# Substitutions in a minibinder against RimM

The target is ribosome maturation factor RimM from Clostridium.

Target sequence: MKEYMTVGQITKPHGVRGEVKVYPLTDDVRRFRKLKSCIIDDKVVEITWCKLQADRVILKLQGVDTVEDAERMRNKYIKVERKDAVKLPRNSYFIIDLIGCKVYDSEERYIGELIDVIKTGSNDVYEVKGEKEILIPALKEIVYSVDVEEKKIIIKPVGEWQDED

Starting binder sequence: MRRILIKMSLHLVAYILDRVREQGLEPNEEEKNELKAIIYDLNLLFFRRLEELGDDFNFEELIAEQESIIDAAFEELAAAIKERQQ

Folding the sequences together gives this model.
Amino acid sequence: MKEYMTVGQITKPHGVRGEVKVYPLTDDVRRFRKLKSCIIDDKVVEITWCKLQADRVILKLQGVDTVEDAERMRNKYIKVERKDAVKLPRNSYFIIDLIGCKVYDSEERYIGELIDVIKTGSNDVYEVKGEKEILIPALKEIVYSVDVEEKKIIIKPVGEWQDED
Amino acid sequence: MRRILIKMSLHLVAYILDRVREQGLEPNEEEKNELKAIIYDLNLLFFRRLEELGDDFNFEELIAEQESIIDAAFEELAAAIKERQQ
Repeated sequence: MKEYMTVGQITKPHGVRGEVKVYPLTDDVRRFRKLKSCIIDDKVVEITWCKLQADRVILKLQGVDTVEDAERMRNKYIKVERKDAVKLPRNSYFIIDLIGCKVYDSEERYIGELIDVIKTGSNDVYEVKGEKEILIPALKEIVYSVDVEEKKIIIKPVGEWQDED
Repeated sequence: MRRILIKMSLHLVAYILDRVREQGLEPNEEEKNELKAIIYDLNLLFFRRLEELGDDFNFEELIAEQESIIDAAFEELAAAIKERQQ
């Protein structure tokens, strides 16, 4: 059984030769360089080159050669088969595996459910919704553990990191 | 420096989410990803700006400058979302 992973979304044309800018939807931004192909609209598309500058992902896709071609690609999702997904570093996670995790602090207080991961290019931000919405920077000193199989995340108590001036 | 960068990224995300909520916007999946792309690009811009300033900056002025830039970048998408929702 084939299982697909969404690794990014095309956001806009880049340049004049059909390059596209990609918002990463996974932690493996650096691994885009290792992808030879991807799946867009259920079709296999060859990636002829990839440029990573700081936090920007720019792809050249076979058959996408003009600004008009790139514009038609806007908002399309880039997928790979799960077996072809690049191996993640230890303590890195796919966003699809994080969504729905219940978040507790180290004192077992329930904080809420992780509803989104917002990529910033520096620290990722977990959007967690409980009684209040809280934004949690995905830092090792704040996120103590993630168990994607049990859908459970443990964080440092909020008062110990949120309100420092 | 690291603590300031974390605070700035959290402020950027919170500011945009608050604007979405305050304007009654309900972005669809494509619009949400477009918002995230704006956040990604703005965080990089703000990071570079902070690197240029080094230790010589007024934090309140920096935040006000950032909020102005966020508002400008958000304006077109926010208007498009409102128009779709009418």

All structures and binding effects described here are computed predictions, not measurements.

## Step 1: E30→A/A37→F

Q: How does the starting binder, the first baseline, respond to E30→A/A37→F in helix 2?

A: The calculation strongly disfavors the pair. Binder E30 rests against target N75, while A37 only grazes target T11 and Y23. The variant has no reliable placement on the target, so neither the lost glutamate nor the added ring can be singled out.

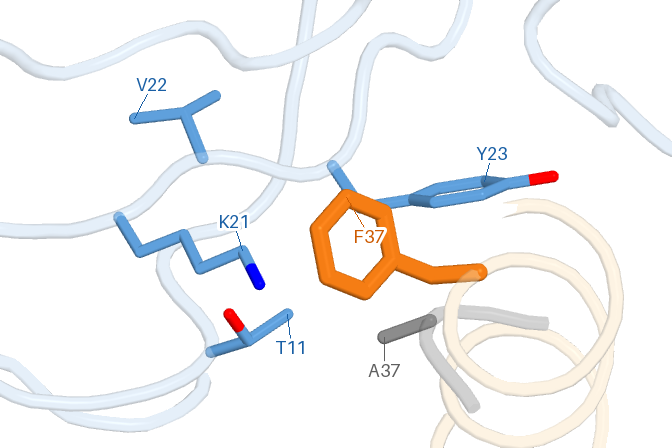
A37→F overlaid on the baseline pose near target T11, K21 and Y23, with the old side chain gray, the new one orange and target residues blue. Dashes in these pictures mark polar contacts in a single prediction; the description keeps to bonds found in a majority of the models.

## Step 2: I39→K

Q: What follows from I39→K in helix 2?

A: It is strongly disfavored. Binder I39 lies against target I118, and with lysine no dependable complex is predicted. A charged group probably suits this hydrophobic contact poorly.

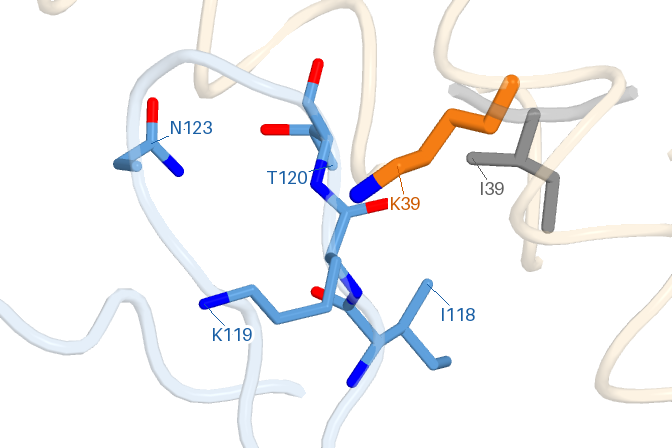
I39→K overlaid on the baseline pose near target I118, K119 and T120.

## Step 3: L10→Y/I39→L

Q: How does L10→Y/I39→L fare?

A: The calculation comes down heavily against it. Binder L10, in helix 1, nestles against target V125, L135 and P137, and I39 meets target I118. The variant's pose is uncertain. Tyrosine may be too bulky, though leucine's different branching could also matter.

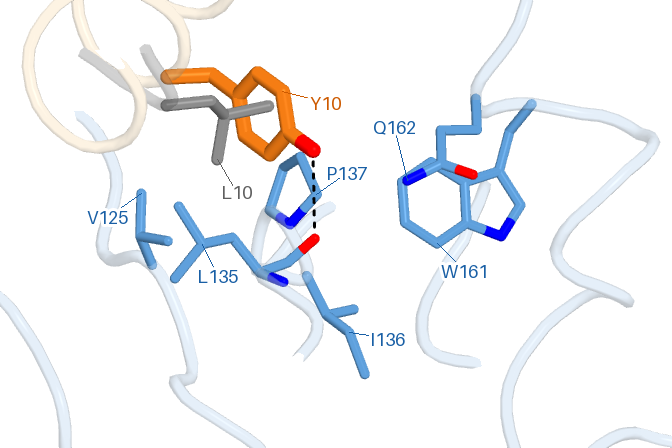
L10→Y beside target V125, L135 and P137.

## Step 4: R2→E/V13→S/E30→D

Q: What is the effect of R2→E/V13→S/E30→D?

A: The calculation is essentially indifferent, and the baseline stays. In helix 1, binder position 2 loses its salt bridge to target E141, and S13 only brushes the target I118, V125 and L135 that valine covers. D30 trades contact with target N75 for a hydrogen bond to target Y77. New contacts from binder S9 and K36 may help offset the losses.

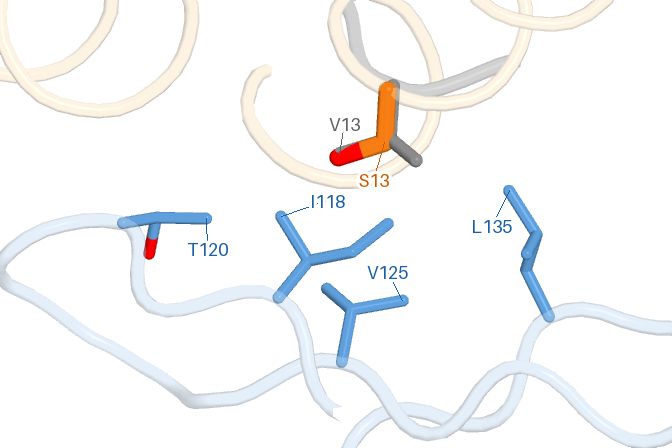
V13→S facing target I118, T120, V125 and L135.

## Step 5: K36→V/Y40→T/N43→T

Q: What happens with K36→V/Y40→T/N43→T along helix 2?

A: The set is strongly disfavored. Binder K36 pairs with target D116, Y40 spans target Y23, D55 and K119 to G121, and N43 hydrogen-bonds to target T120 and S122. No credible pose remains. The short, branched replacements probably lack the reach, and they also suit a helix less well.

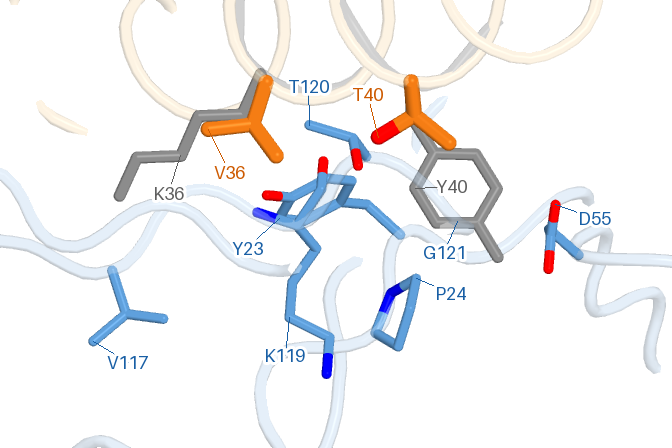
Y40→T/K36→V overlaid on the baseline pose near target Y23, D55 and T120.

## Step 6: R2→K

Q: Does R2→K change the prediction?

A: It is about neutral, and the baseline is kept. Lysine retains the charge of binder R2 but not its salt bridge to target E141, which suggests that this bridge contributes little.

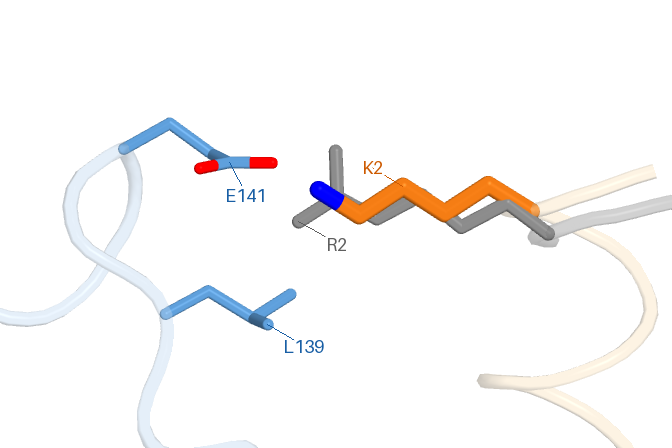
R2→K near target L139 and E141.

## Step 7: K7→E/S9→K/Y40→H

Q: How is K7→E/S9→K/Y40→H judged?

A: It is heavily disfavored, and its binding mode is unresolved. In the baseline, binder K7 skims target E164 and D165, S9 hydrogen-bonds to target N123, and Y40 bonds to the backbone of target D55. Charge repulsion, crowding at position 9 or the smaller ring could each contribute.

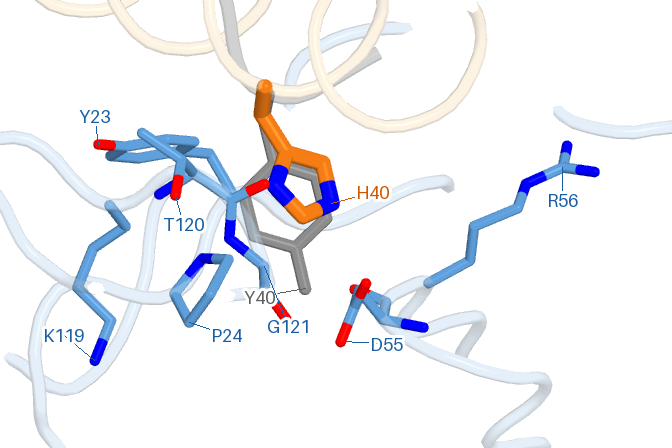
Y40→H overlaid on the baseline pose near target Y23, D55 and T120.

## Step 8: L10→F/R21→Y/K36→L

Q: Where does L10→F/R21→Y/K36→L leave the design?

A: The calculation strongly disfavors it and finds no trustworthy pose. The substitutions remove the charges that pair binder R21 with target E133 and binder K36 with target D116. As in step 3, a ring replaces L10 against target V125, L135 and P137, hinting at limited room without isolating the cause.

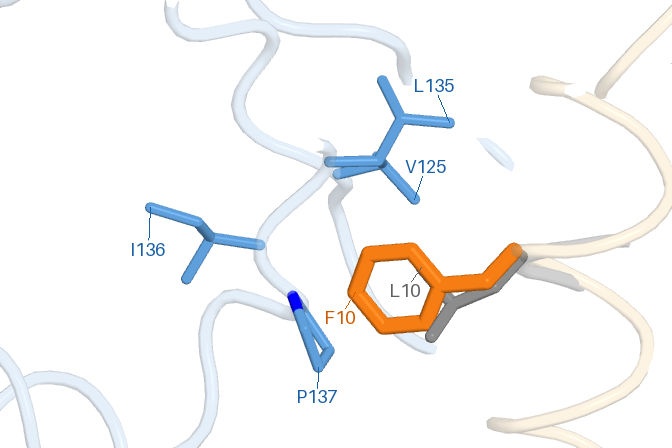
L10→F overlaid on the baseline pose near target V125, L135 and P137.

## Step 9: N28→D/E30→A

Q: What comes of N28→D/E30→A, in the loop before helix 2 and at that helix's start?

A: The pair is favored and becomes the baseline. Binder N28 has no lasting target contact, whereas D28 lightly touches target N75. A30 fits against target T11 and R74, its backbone hydrogen-bonding to target N75, and binder N33 gains contact with target Y23. The smaller side chain may let the helix sit closer.

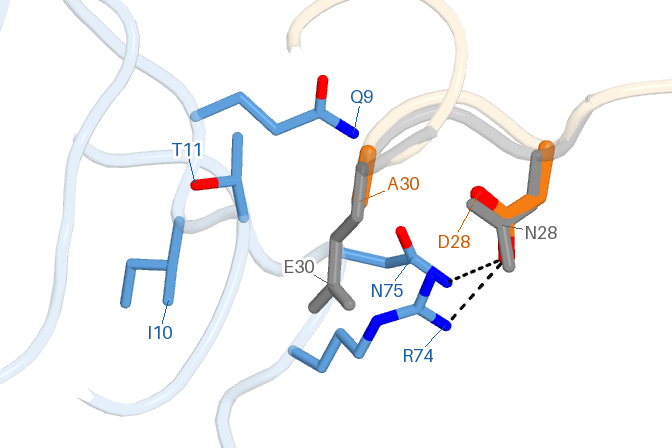
N28→D/E30→A near target T11, R74 and N75, with the old binder overlaid on the new pose.

## Step 10: A37→N/Y40→E/D41→I

Q: How does A37→N/Y40→E/D41→I compare with the baseline?

A: It is plainly disfavored. Binder Y40 covers target D55, T120 and G121, but glutamate keeps only T120. Positions 37 and 41 lose their faint contacts, including those with target R56. Giving up a broad ring for an acid near target D55 is a plausible cost.

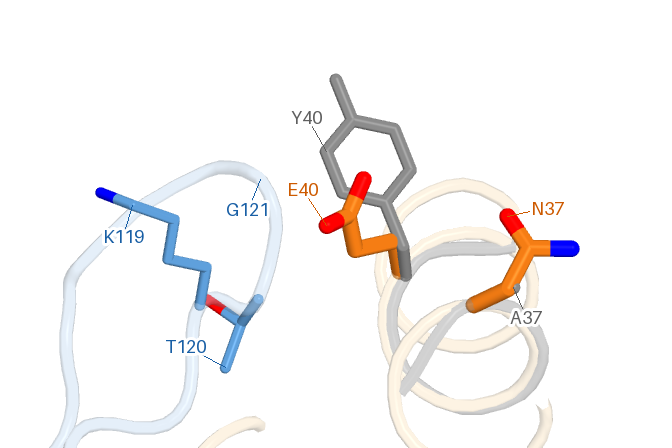
Y40→E/A37→N with target K119, T120 and G121, the old binder overlaid on the new pose.

## Step 11: A14→Y/R21→Q/E34→S

Q: What does the calculation make of A14→Y/R21→Q/E34→S?

A: It strongly disfavors them. Binder Y14 leans on target L135 and hydrogen-bonds to its backbone, where alanine hardly reaches. However, Q21 loses the salt bridge to target E133, and S34 exchanges light contacts with target T11, K12 and R74 for equally light ones with Q9 and N75. The pose moves, so the local gain may come at the expense of overall fit.

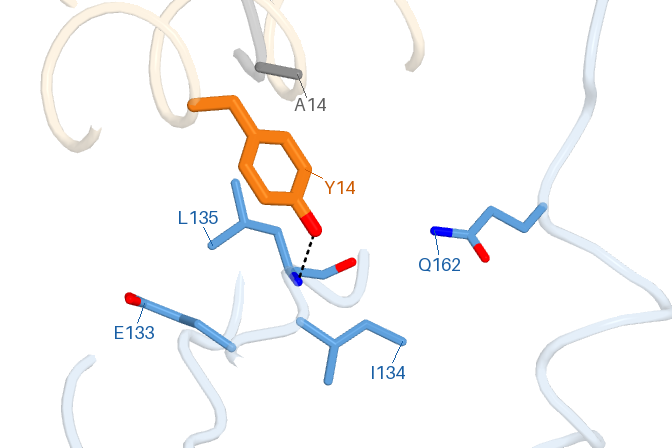
A14→Y beside target E133, I134 and L135.

## Step 12: A37→F

Q: What does A37→F do to the current baseline?

A: The calculation favors it, and it is carried forward. Alanine only grazes target Y23, D55 and R56, while phenylalanine lies against all of them and target K21, apparently filling spare room. Binder E34 also gains a hydrogen bond to target T11. This design differs from the step 1 variant only by N28→D, so the ring's predicted value appears to depend on its context.

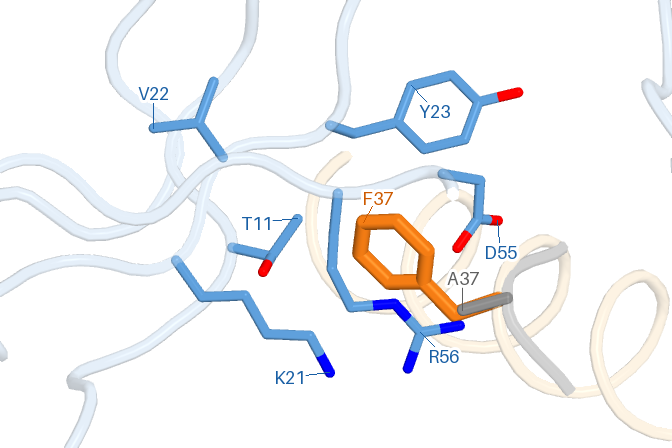
A37→F among target K21, Y23, D55 and R56.

## Step 13: R2→S/R3→N/E34→L

Q: What is the verdict on R2→S/R3→N/E34→L?

A: The set is strongly disfavored and yields no convincing complex. Binder R2 pairs with target E141, and R3 skims target E164 and D165. Binder E34 hydrogen-bonds to target T11 and forms a salt bridge with target K21, neither of which leucine can do. Since the R2 bridge seems dispensable, E34 is a likelier cause, though R3 cannot be excluded.

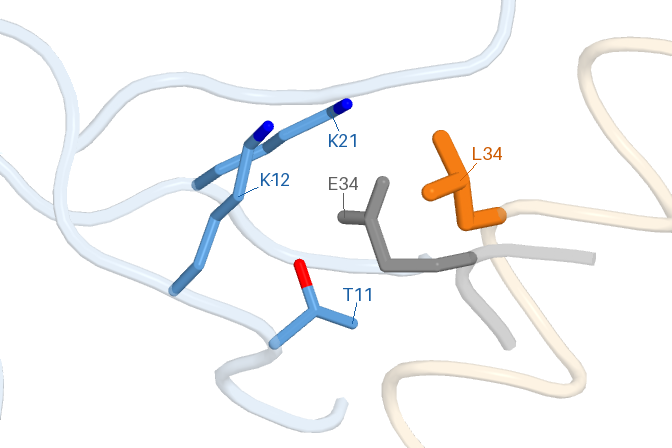
E34→L overlaid on the baseline pose near target T11, K12 and K21.

## Step 14: S9→G/F37→A/E75→A

Q: How does the design respond to S9→G/F37→A/E75→A?

A: The calculation weighs heavily against the change. Binder G9 loses serine's hydrogen bond to target N123, and A37 gives up the ring's contacts. Binder position 75, in helix 3, stays away from the target. Binder D28 also loses its links to target R74 and N75, and A30 leaves target T11, suggesting a wider loosening.

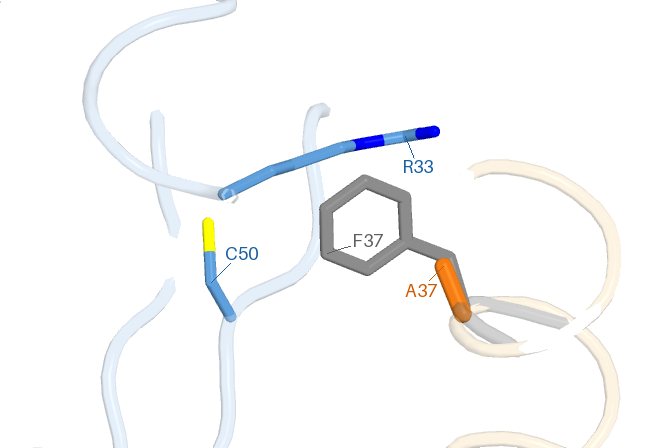
F37→A with target R33 and C50, the old binder overlaid on the new pose.

## Step 15: A14→R/F47→I/S68→K

Q: What results from A14→R/F47→I/S68→K, spread across the three helices?

A: The combination is favored and becomes the baseline. Binder R14 extends over target L135, probably using its long aliphatic stem where alanine falls short. I47 brushes target S122, which F47 does not, and binder L44 now meets target G121. Position 68 has no stable target contact before or after. No single substitution can take the credit.

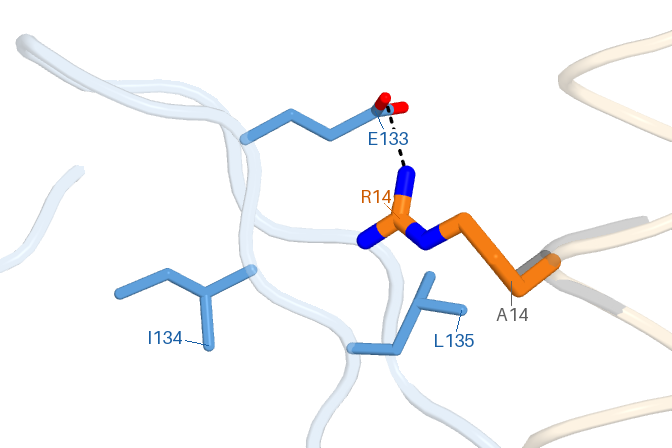
A14→R beside target E133, I134 and L135.

## Step 16: N33→D/E34→R/F37→W

Q: How does N33→D/E34→R/F37→W turn out?

A: It is clearly disfavored, and the binder shifts. Binder D33 hydrogen-bonds to target Y77 in place of Q9. R34 loses glutamate's contacts with target T11, K12 and K21, plausibly through repulsion from the lysines. W37 moves toward target Q9 and N75, leaving K21, D55 and R56. Binder D28 also parts from target R74 and N75.

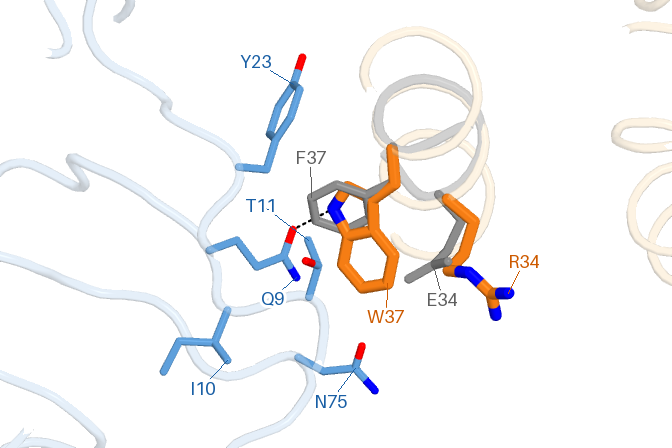
F37→W/E34→R near target Q9, T11, Y23 and N75, with the old binder overlaid on the new pose.

## Step 17: F57→A

Q: Does F57→A, in a binder loop, matter?

A: The calculation shows no real preference, so F57 stays. Neither side chain holds a contact with the target, consistent with the small effect. Binder S9 loses contact with target T120 at little apparent cost.

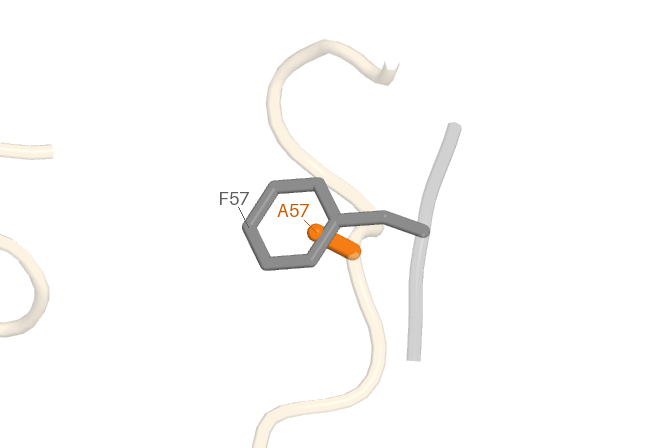
F57→A, with no target residue close enough to be drawn.

## Step 18: V13→S/Y40→W

Q: How is V13→S/Y40→W rated?

A: It is neither favored nor disfavored, and the baseline stands. Binder S13 again loosens contact with target I118, V125 and L135. W40 keeps most of tyrosine's contacts, trading target A54 for Y23 and P24, and binder L17 gains target E127 and L135. Gains and losses may cancel, or both positions may tolerate the change.

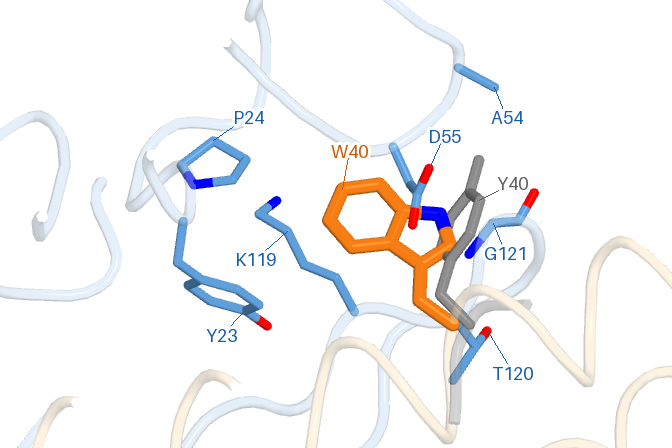
Y40→W among target Y23, P24, D55 and T120.

## The final design

The best design comes from step 15 and carries N28→D/E30→A/A37→F/A14→R/F47→I/S68→K. The calculation strongly favors it over the start and predicts its interface with confidence.

Final binder sequence: MRRILIKMSLHLVRYILDRVREQGLEPDEAEKNELKFIIYDLNLLFIRRLEELGDDFNFEELIAEQEKIIDAAFEELAAAIKERQQ

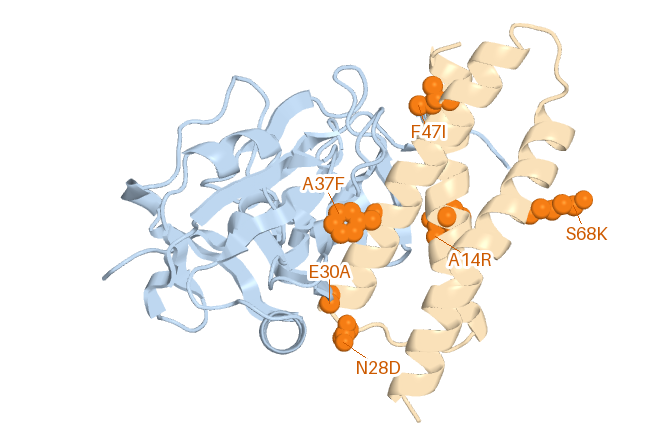
The whole final complex, with the target pale blue, the binder pale orange and side chains that differ from the start as orange spheres.

## What RimM wants from a binder

The predictions favor a hydrophobic contact built from two helices. Binder I6, L10, V13 and I39 cover target I118, V125, L135, P137 and L139, with R14 reaching over L135. Lysine at 39 is strongly disfavored, as are both combinations with a ring at 10.

Helix 2 does best with aromatic side chains at 37 and 40. Binder F37 sits among target K21, Y23, D55 and R56, and is favored with D28 present. Binder Y40 spans target D55 and the K119 to G121 loop. Tryptophan at 40 appears tolerated, whereas combinations with smaller residues there are disfavored.

Around these, the favored pattern is binder D28 and a small A30 beside target R74 and N75, an acid at 34 facing target K21, and bases at 21 and 36 facing target E133 and D116. Binder S9, N33 and N43 supply hydrogen bonds. The predictions discourage removing these polar partners or reversing their charges, although that evidence comes from combined substitutions. Binder positions 2, 13 and 57 appear more forgiving.